Client: This site sets a mixed chemical problem. Greasy aromatic side chains sit on a helical surface beside polar and acidic groups, so a binder has to bury the first without stranding the second. The target is an HTH araC/xylS-type domain-containing protein from Oscillospiraceae, and the binder is a nanobody. Here are the two starting sequences.

Target: MFRKKRGINLSYPMQGFVCFSCLTYDAQPKTVKNKINKLCDEIGGEFRDALFEFVTTEKTVTEISLKHYVSETKLYNMRKKFYESWRM

Starting binder: QVQLVESGGGLVQPGGSLRLSCVDSRSTLSRYYPNWYRQAPGKERELVAALSRSGEAFYADSVKGRFTISRDNAKNTVYLQMRDLKPEDTAVYYCNLFDSRTRRLAPWGQGTQVTVSS

Co-folded model of the target and the binder:
Amino acid sequence: MFRKKRGINLSYPMQGFVCFSCLTYDAQPKTVKNKINKLCDEIGGEFRDALFEFVTTEKTVTEISLKHYVSETKLYNMRKKFYESWRM
Amino acid sequence: QVQLVESGGGLVQPGGSLRLSCVDSRSTLSRYYPNWYRQAPGKERELVAALSRSGEAFYADSVKGRFTISRDNAKNTVYLQMRDLKPEDTAVYYCNLFDSRTRRLAPWGQGTQVTVSS
């Protein structure tokens, strides 16, 4: 959960901040909730629900992949873009 | 049931320092992910710092390099050391404890006021 995600162009401390912000989605203010949803929509397209669940829960990539019928590679690529887009 | 009490706030000049404390004598701190939020007048409550169970700290960009979150499990206390304080840091500061298993934060405490003005 708070482990460094290799291949992401974002510092490990900032990866942790993004991770915690998403894991605490229900308690976040509307502006942060809107940001998370907007990023999921823009990056995930038809797979936005898979990306949303991947970043807001501690479920494994395999569990998300099987549930949403999305490859593990695609899930990792979407999450990479999600994290790299957080400041944008 | 978790009951959080924040303390250590006050009035400080720009460039000053404060150490905030947060205690809950009724829970085991090591179970949770400690975090600090702040809320300025007319603004939403925002996350400023979080601490992993393994002790790694994460910060909002606005406070990175100036604030340090820490904990003392023996005293069930979470700290926020604030240095180089700026007028934009003026807010009520709230600690919380996140339980990743239930995905819930504890009920919010009263918070502690930090005012940075010349």
């Amino acid at each position: 959960m708070f482990r460094k995600k290799r291949g992401i162009n974002l510092s490990y401390p900032m990866q942790g901040f993004v991770c915690f912000s998403c894991l605490t989605y229900d308690a976040q203010p509307k502006t942060v909730k809107n940001k998370i949803n907007k990023l999921c929509d823009e990056i995930g397209g038809e797979f936005r629900d898979a990306l949303f669940e991947f970043v807001t829960t501690e479920k494994t990539v395999t569990e998300i992949s099987l549930k949403h019928y999305v490859s593990e590679t695609k899930l990792y690529n979407m999450r990479k873009k999600f994290y790299e887009s957080w400041r944008m | 049931q978790v009951q959080l009490v924040e303390s250590g706030g006050g009035l400080v000049q720009p460039g000053g320092s404060l150490r905030l404390s947060c205690v809950d004598s009724r829970s085991t701190l090591s179970r949770y992910y400690p975090n600090w939020y702040r809320q300025a007048p007319g603004k939403e409550r925002e996350l400023v710092a979080a601490l992993s169970r393994s002790g790694e700290a994460f910060y909002a960009d606005s406070v990175k390099g100036r604030f340090t979150i820490s904990r003392d499990n023996a005293k069930n206390t979470v700290y926020l050391q604030m240095r180089d304080l700026k007028p934009e840091d003026t807010a009520v500061y709230y600690c919380n404890l996140f339980d990743s298993r239930t995905r819930r934060l504890a009920p919010w405490g009263q918070g502690t006021q930090v005012t940075v003005s010349s």

Consultant: Numbering runs sequentially along each chain, so it isn't a standard antibody scheme. The target's F2, Y12, F17 and F20 form the greasy part, and its T24, D26, A27 and E58 lie where the binder's CDR3 lands. Nothing here is tested at the bench: the structures and the effects on binding are all computed by a model.

Client: Start with L105S, in CDR3. In the parent, L105 rests against the target's A27. Any predicted binding penalty from L105S?

Consultant: None, and no bonus either; the model calls it about even, so the parent stays as it is. S105 makes no steady contact with the target, and two aromatic contacts elsewhere go too, Y33 with the target's F2 and F98 with its F20. Perhaps a lone leucine on a small alanine is worth little to begin with.

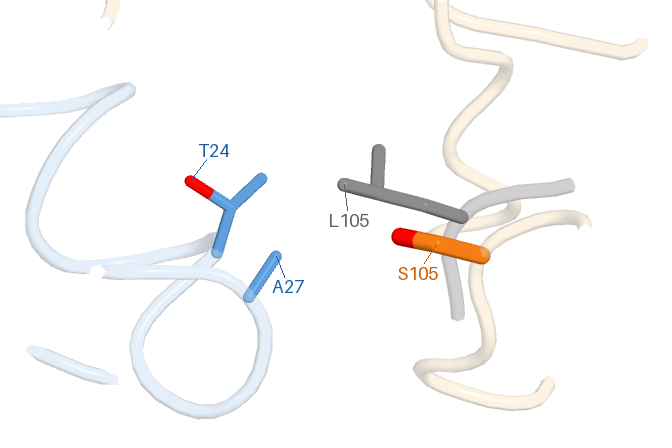
Close-up of L105S near the target's T24 and A27, with the old side chain gray, the new one orange and the target's residues blue. Only one of the repeated predictions is pictured each time, with dashes for its possible hydrogen bonds; the discussion ignores those that don't recur across predictions.

Client: Now R103S/L105S, both in CDR3. R103 hydrogen-bonds to the backbone of the target's T56, and L105 again sits on A27. Is predicted binding lower or higher after the pair?

Consultant: Higher, by a plain margin, and this variant becomes the parent. S103 only grazes the target's D26, T56 and T57, while the backbone of S105 now hydrogen-bonds to D26. Y37 also gains a hydrogen bond to the target's T24. Since L105S alone is neutral, R103S seems to matter, either by itself or by letting S105 settle, but the pair can't settle which.

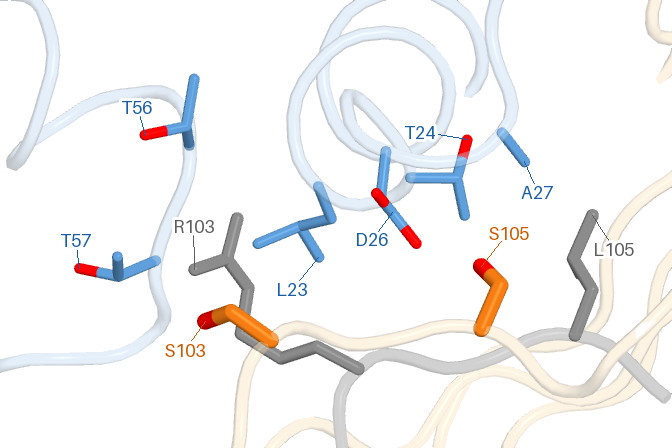
Close-up of R103S/L105S, with the target's L23, T24, D26, A27, T56 and T57.

Client: Next is Y33L, in CDR1. Y33 touches the target's F20 and E58, and hydrogen-bonds to E58 and to the backbone of M1. Rate Y33L as positive, negative or null for predicted affinity.

Consultant: Null, most likely, so the parent keeps Y33. L33 holds on to F20 but gives up M1 and E58, while the binder's L47 picks up a contact with F20. A reasonable inference is that greasy contact with F20 makes up for the lost polar contacts.

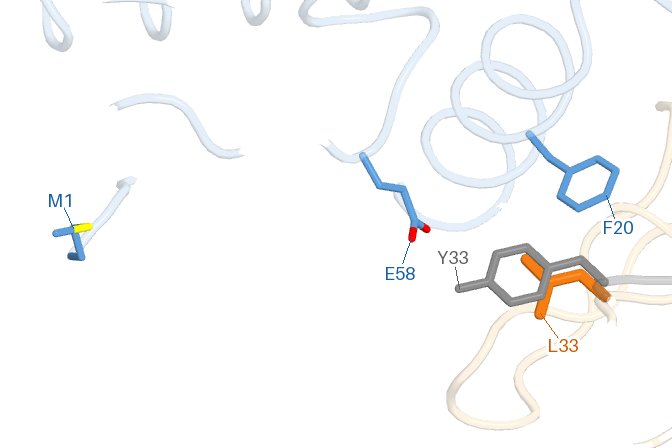
Close-up of Y33L, with the target's M1, F20 and E58.

Client: Please excuse the basic question, but what does A57G, in CDR2, do to predicted affinity for the target? A57 has no steady contact with it.

Consultant: It raises it, and by a large amount, so G57 joins the parent. G57 has no steady contact with the target either, so the contacts don't explain the gain. Glycine is smaller and more flexible than alanine, which may help the loop settle, but that is only a guess.

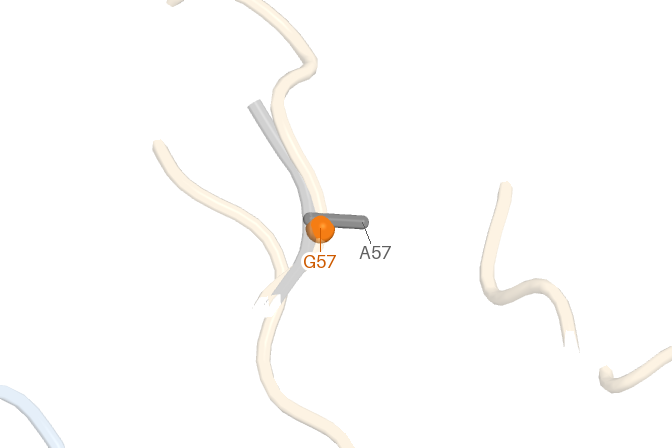
Close-up of A57G, where no target residue is close enough to be drawn.

Client: What about S105L, which puts the starting leucine back into the present parent? The backbone of S105 hydrogen-bonds to the target's D26. Any predicted penalty?

Consultant: Yes, a large one, so S105 stays. L105 returns to the target's A27, but the hydrogen bond to D26 is gone, and so are Y33's contacts with E58. Leucine's side chain has nothing polar to offer an acidic neighbor, which probably counts against it. The same swap is neutral in the starting design, so its cost depends on the surrounding sequence.

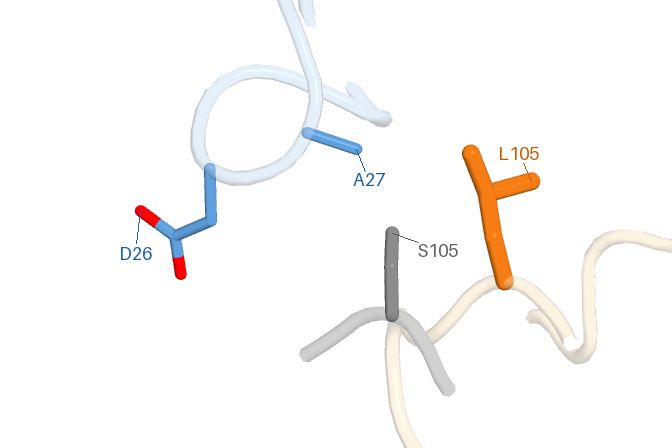
Close-up of S105L, with the target's D26 and A27.

Client: Then F58Y/S105F. F58, in CDR2, sits among the target's F2, Y12, P13, G16 and F20, and S105 has its backbone bond to D26. Is predicted binding lower or higher?

Consultant: Lower, by a lot, and the parent is unchanged. Y58 keeps P13 and G16 and gains F17, but loses F2, Y12 and F20. F105 lies against the target's T24 and A27, without the bond to D26. A polar hydroxyl in a greasy pocket and a greasy ring beside an acid both look unfavorable, though this variant can't divide the blame.

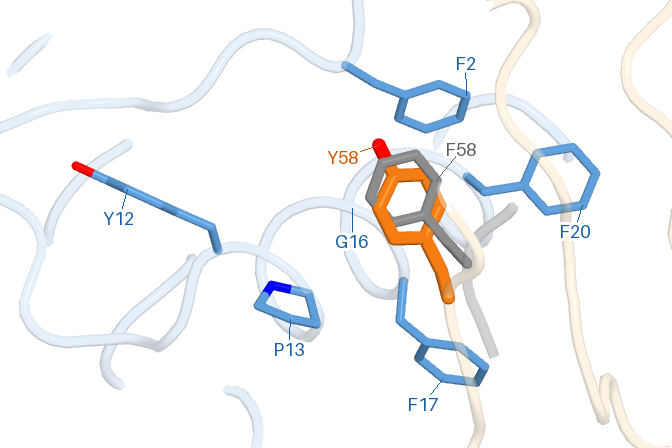
Close-up of F58Y from the F58Y/S105F variant, with the target's F2, Y12, P13, G16, F17 and F20.

Client: Suppose position 105 takes an acid instead, S105D, again giving up a serine whose backbone bonds to D26. Positive, negative or null for predicted affinity?

Consultant: Negative, most likely, by a plain margin, so the parent stands. D105 makes only glancing contact with the target's T24, D26 and A27, and the hydrogen bond disappears. Two negative charges facing each other, D105 and the target's D26, would be expected to repel.

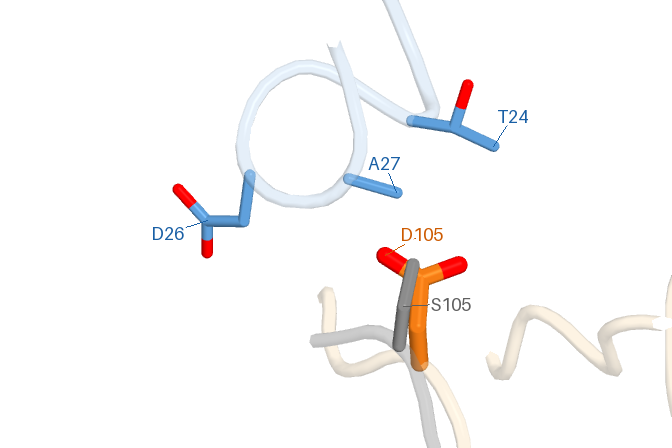
Close-up of S105D, with the target's T24, D26 and A27.

Client: And F58W/S100G? F58 fills the greasy pocket as before, and S100, in CDR3, contacts and hydrogen-bonds to the target's E58. What does the pair do to predicted affinity?

Consultant: It reduces it sharply, and the parent is kept. The model can't place either new residue with confidence, so there are no new contacts to interpret. Tryptophan may be too large for the space phenylalanine fills, and glycine has no side chain to offer E58, but the two effects can't be separated.

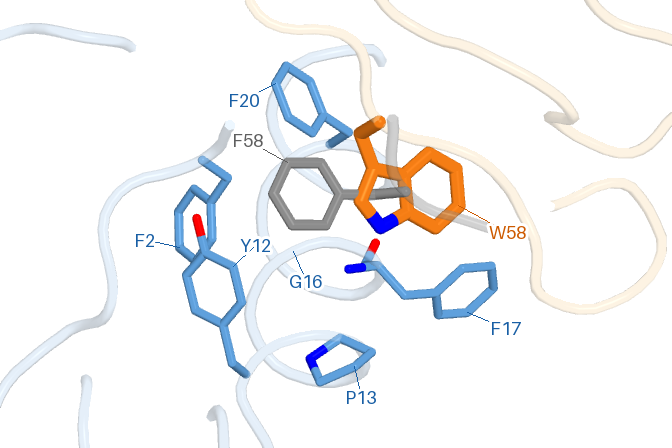
Close-up of F58W from the F58W/S100G variant, with the target's F2, Y12, P13, G16, F17 and F20.

Client: Let me isolate F58Y, then. F58 touches the target's F2, Y12, P13, G16 and F20. Any predicted penalty from this mutation alone?

Consultant: Yes, a plain one, so F58 stays. Y58 keeps most of the pocket and adds F17, but loses Y12. The binder's E56 also lets go of Y12, and S105 loses its bond to D26. The added hydroxyl is probably a poor match for such greasy surroundings. The drop is smaller than for F58Y/S105F, which suggests that S105F does harm of its own.

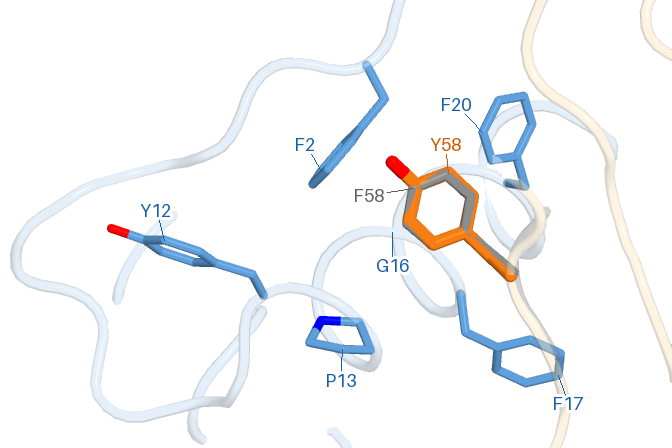
Close-up of F58Y as a single mutation, with the target's F2, Y12, P13, G16, F17 and F20.

Client: R31L, in CDR1, swaps a charged side chain for a greasy one. R31 has no steady contact with the target. Is predicted binding lower or higher?

Consultant: Neither; it is essentially the same, and the parent doesn't change. L31 makes no steady contact either, so a neutral result is unsurprising.

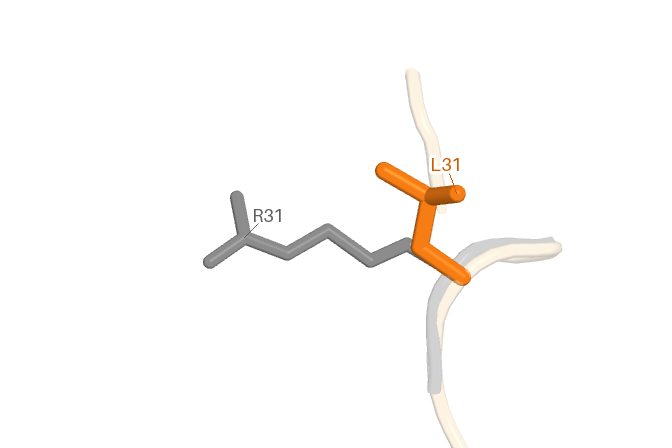
Close-up of R31L, where no target residue is close enough to be drawn.

Client: Now F98W, in CDR3. F98 rests on the target's L23 and T24. Rate it for predicted affinity.

Consultant: Positive, most likely, by a plain margin, and W98 enters the parent. W98 keeps L23 and T24, reaches the target's E58, and adds a hydrogen bond to the backbone of L23. S105 gains a second hydrogen bond to D26, this one from its side chain. Tryptophan pairs a broader aromatic surface with a polar group, which probably suits this mixed patch.

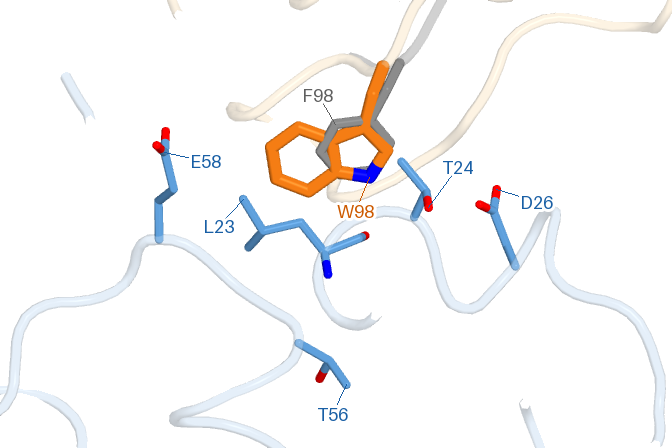
Close-up of F98W, with the target's L23, T24, D26, T56 and E58.

Client: Back in CDR2, S52Y replaces a small serine that touches the target's F20. What does it do to predicted affinity?

Consultant: It reduces it, plainly, so S52 remains. Y52 contacts the target's F2 instead of F20, and nearby F58 trades F20 for F17. The bulkier ring likely disturbs a region that is already well filled.

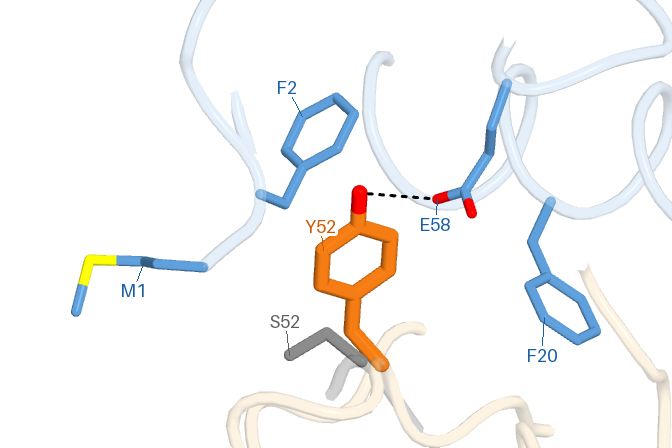
Close-up of S52Y, with the target's M1, F2, F20 and E58.

Client: Take S54G/F58N, both in CDR2. S54 touches the target's M1, and F58 has its usual five neighbors. Any predicted penalty?

Consultant: Yes, a large one, and the parent holds. G54 touches nothing steadily, and N58 keeps only G16 and F20. The binder's E56 also loses its hydrogen bond to the target's Y12. Asparagine is small and polar where the pocket is greasy, a likely part of the cost, though S54G's share is unknown.

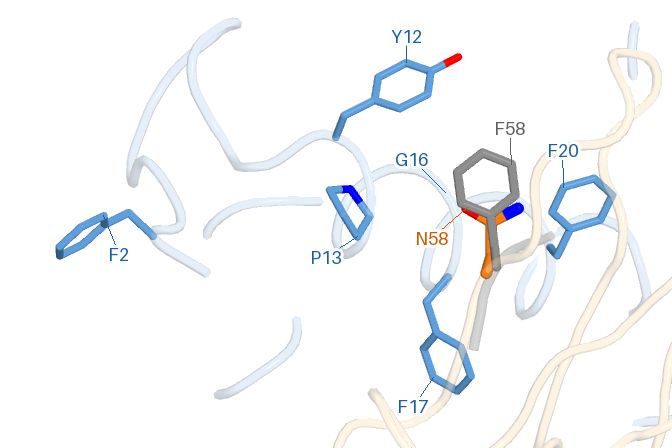
Close-up of F58N from the S54G/F58N variant, with the target's F2, Y12, P13, G16, F17 and F20.

Client: At 103 in CDR3, S103 merely skims the target's D26, T56 and T57. With S103H, is predicted binding lower or higher?

Consultant: Lower, by a plain margin, so S103 stays. H103 actually makes firmer contact with T57, so the contacts don't explain the loss. Its extra bulk may fit poorly here.

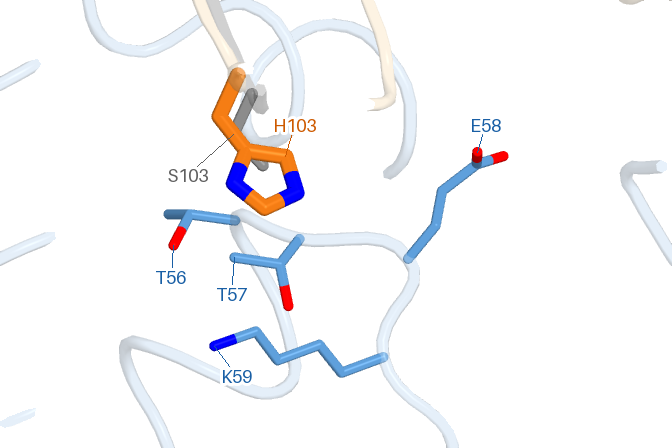
Close-up of S103H, with the target's T56, T57, E58 and K59.

Client: Next, W98Y/S105Y. W98 holds the target's L23, T24 and E58, and S105 hydrogen-bonds to D26 through both backbone and side chain. Positive, negative or null for predicted affinity?

Consultant: Strongly negative, most likely, and the parent is unchanged. Y98 keeps L23 and T24, including the bond to L23's backbone, but loses E58. Y105 touches D26 and A27, and its side chain hydrogen-bonds to D26's backbone. Tyrosine's larger ring may crowd the place of a small serine, but the pair hides each mutation's share.

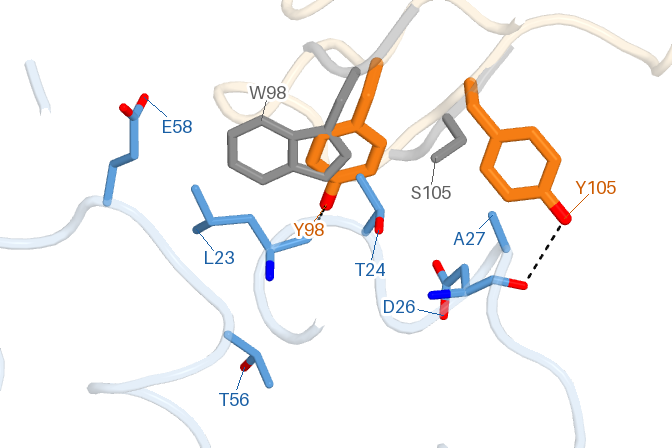
Close-up of W98Y/S105Y, with the target's L23, T24, D26, A27, T56 and E58.

Client: What does R104N, in CDR3, do to predicted affinity? R104 has only a passing contact with the target's D26.

Consultant: It reduces it, by a plain margin, so R104 is retained. N104 has the same slight contact with D26, so the contact list shows no difference. Charge might: arginine is positive and D26 negative, an attraction that neutral asparagine lacks.

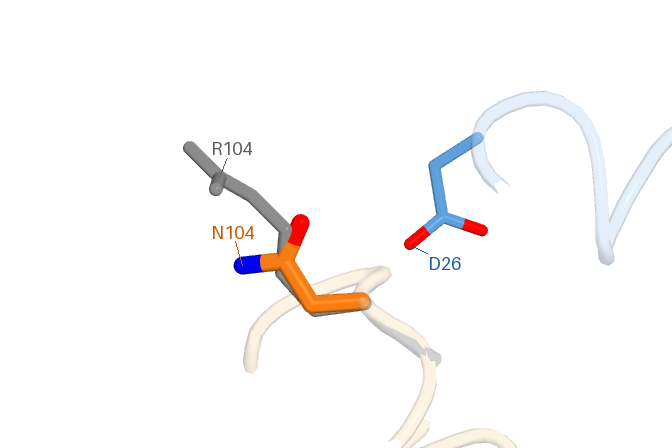
Close-up of R104N, with the target's D26.

Client: And S103T, a gentler change at 103, where serine skims D26, T56 and T57? Any predicted penalty?

Consultant: Yes, a plain one, and S103 stays. T103 still grazes D26 and T57 but not T56, while S100 regains contact with E58. Those shifts are too small to explain the result. As with histidine, the likely issue is added size.

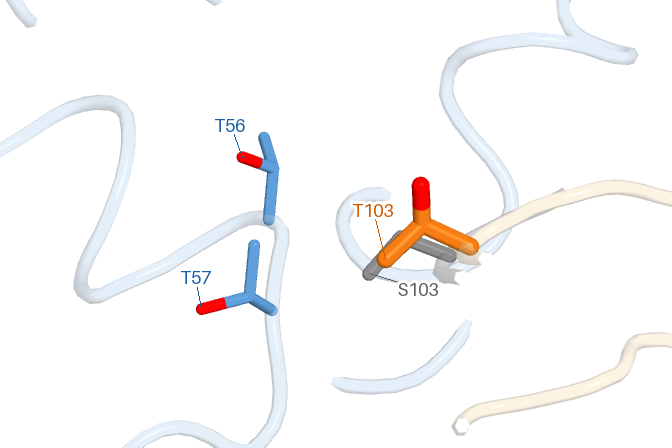
Close-up of S103T, with the target's T56 and T57.

Client: So which design is the overall best?

Consultant: It is the parent as it now stands: the starting binder with A57G, F98W, R103S and L105S. Its predicted binding is far better than the start's, and the model is confident of its interface.

Final binder: QVQLVESGGGLVQPGGSLRLSCVDSRSTLSRYYPNWYRQAPGKERELVAALSRSGEGFYADSVKGRFTISRDNAKNTVYLQMRDLKPEDTAVYYCNLWDSRTSRSAPWGQGTQVTVSS

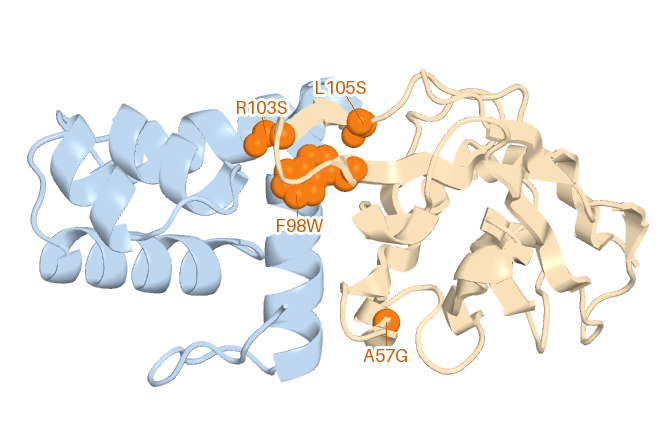
The whole final complex, target pale blue and binder pale orange, with the side chains that differ from the start as orange spheres.

Client: What, then, does this target want from a binder?

Consultant: The predictions favor a greasy aromatic at 58, set among the target's F2, Y12, P13, G16 and F20. Phenylalanine serves best there: tyrosine alone costs affinity, and tryptophan and asparagine appear only in pairs that do badly. At 98 they favor tryptophan over phenylalanine, against L23, T24 and E58; tyrosine is seen only alongside S105Y, so its own effect is open.

Position 105 favors a small polar serine that can bond to the target's D26. Avoid an acid there, and avoid leucine in the final context; phenylalanine and tyrosine look poor too, but only in pairs. Serine at 103 is preferred to threonine or histidine, while its advantage over arginine comes from a joint change. Keep R104's positive charge near D26, and keep 52 small.

Glycine at 57 is strongly favored for reasons the contacts don't show. Positions 31 and 33 tolerate leucine, so they offer room to vary. E44, E56 and D61 also make polar or charged contacts in the final model, D61 with the target's R87, but no variant changes them, so their importance remains an assumption.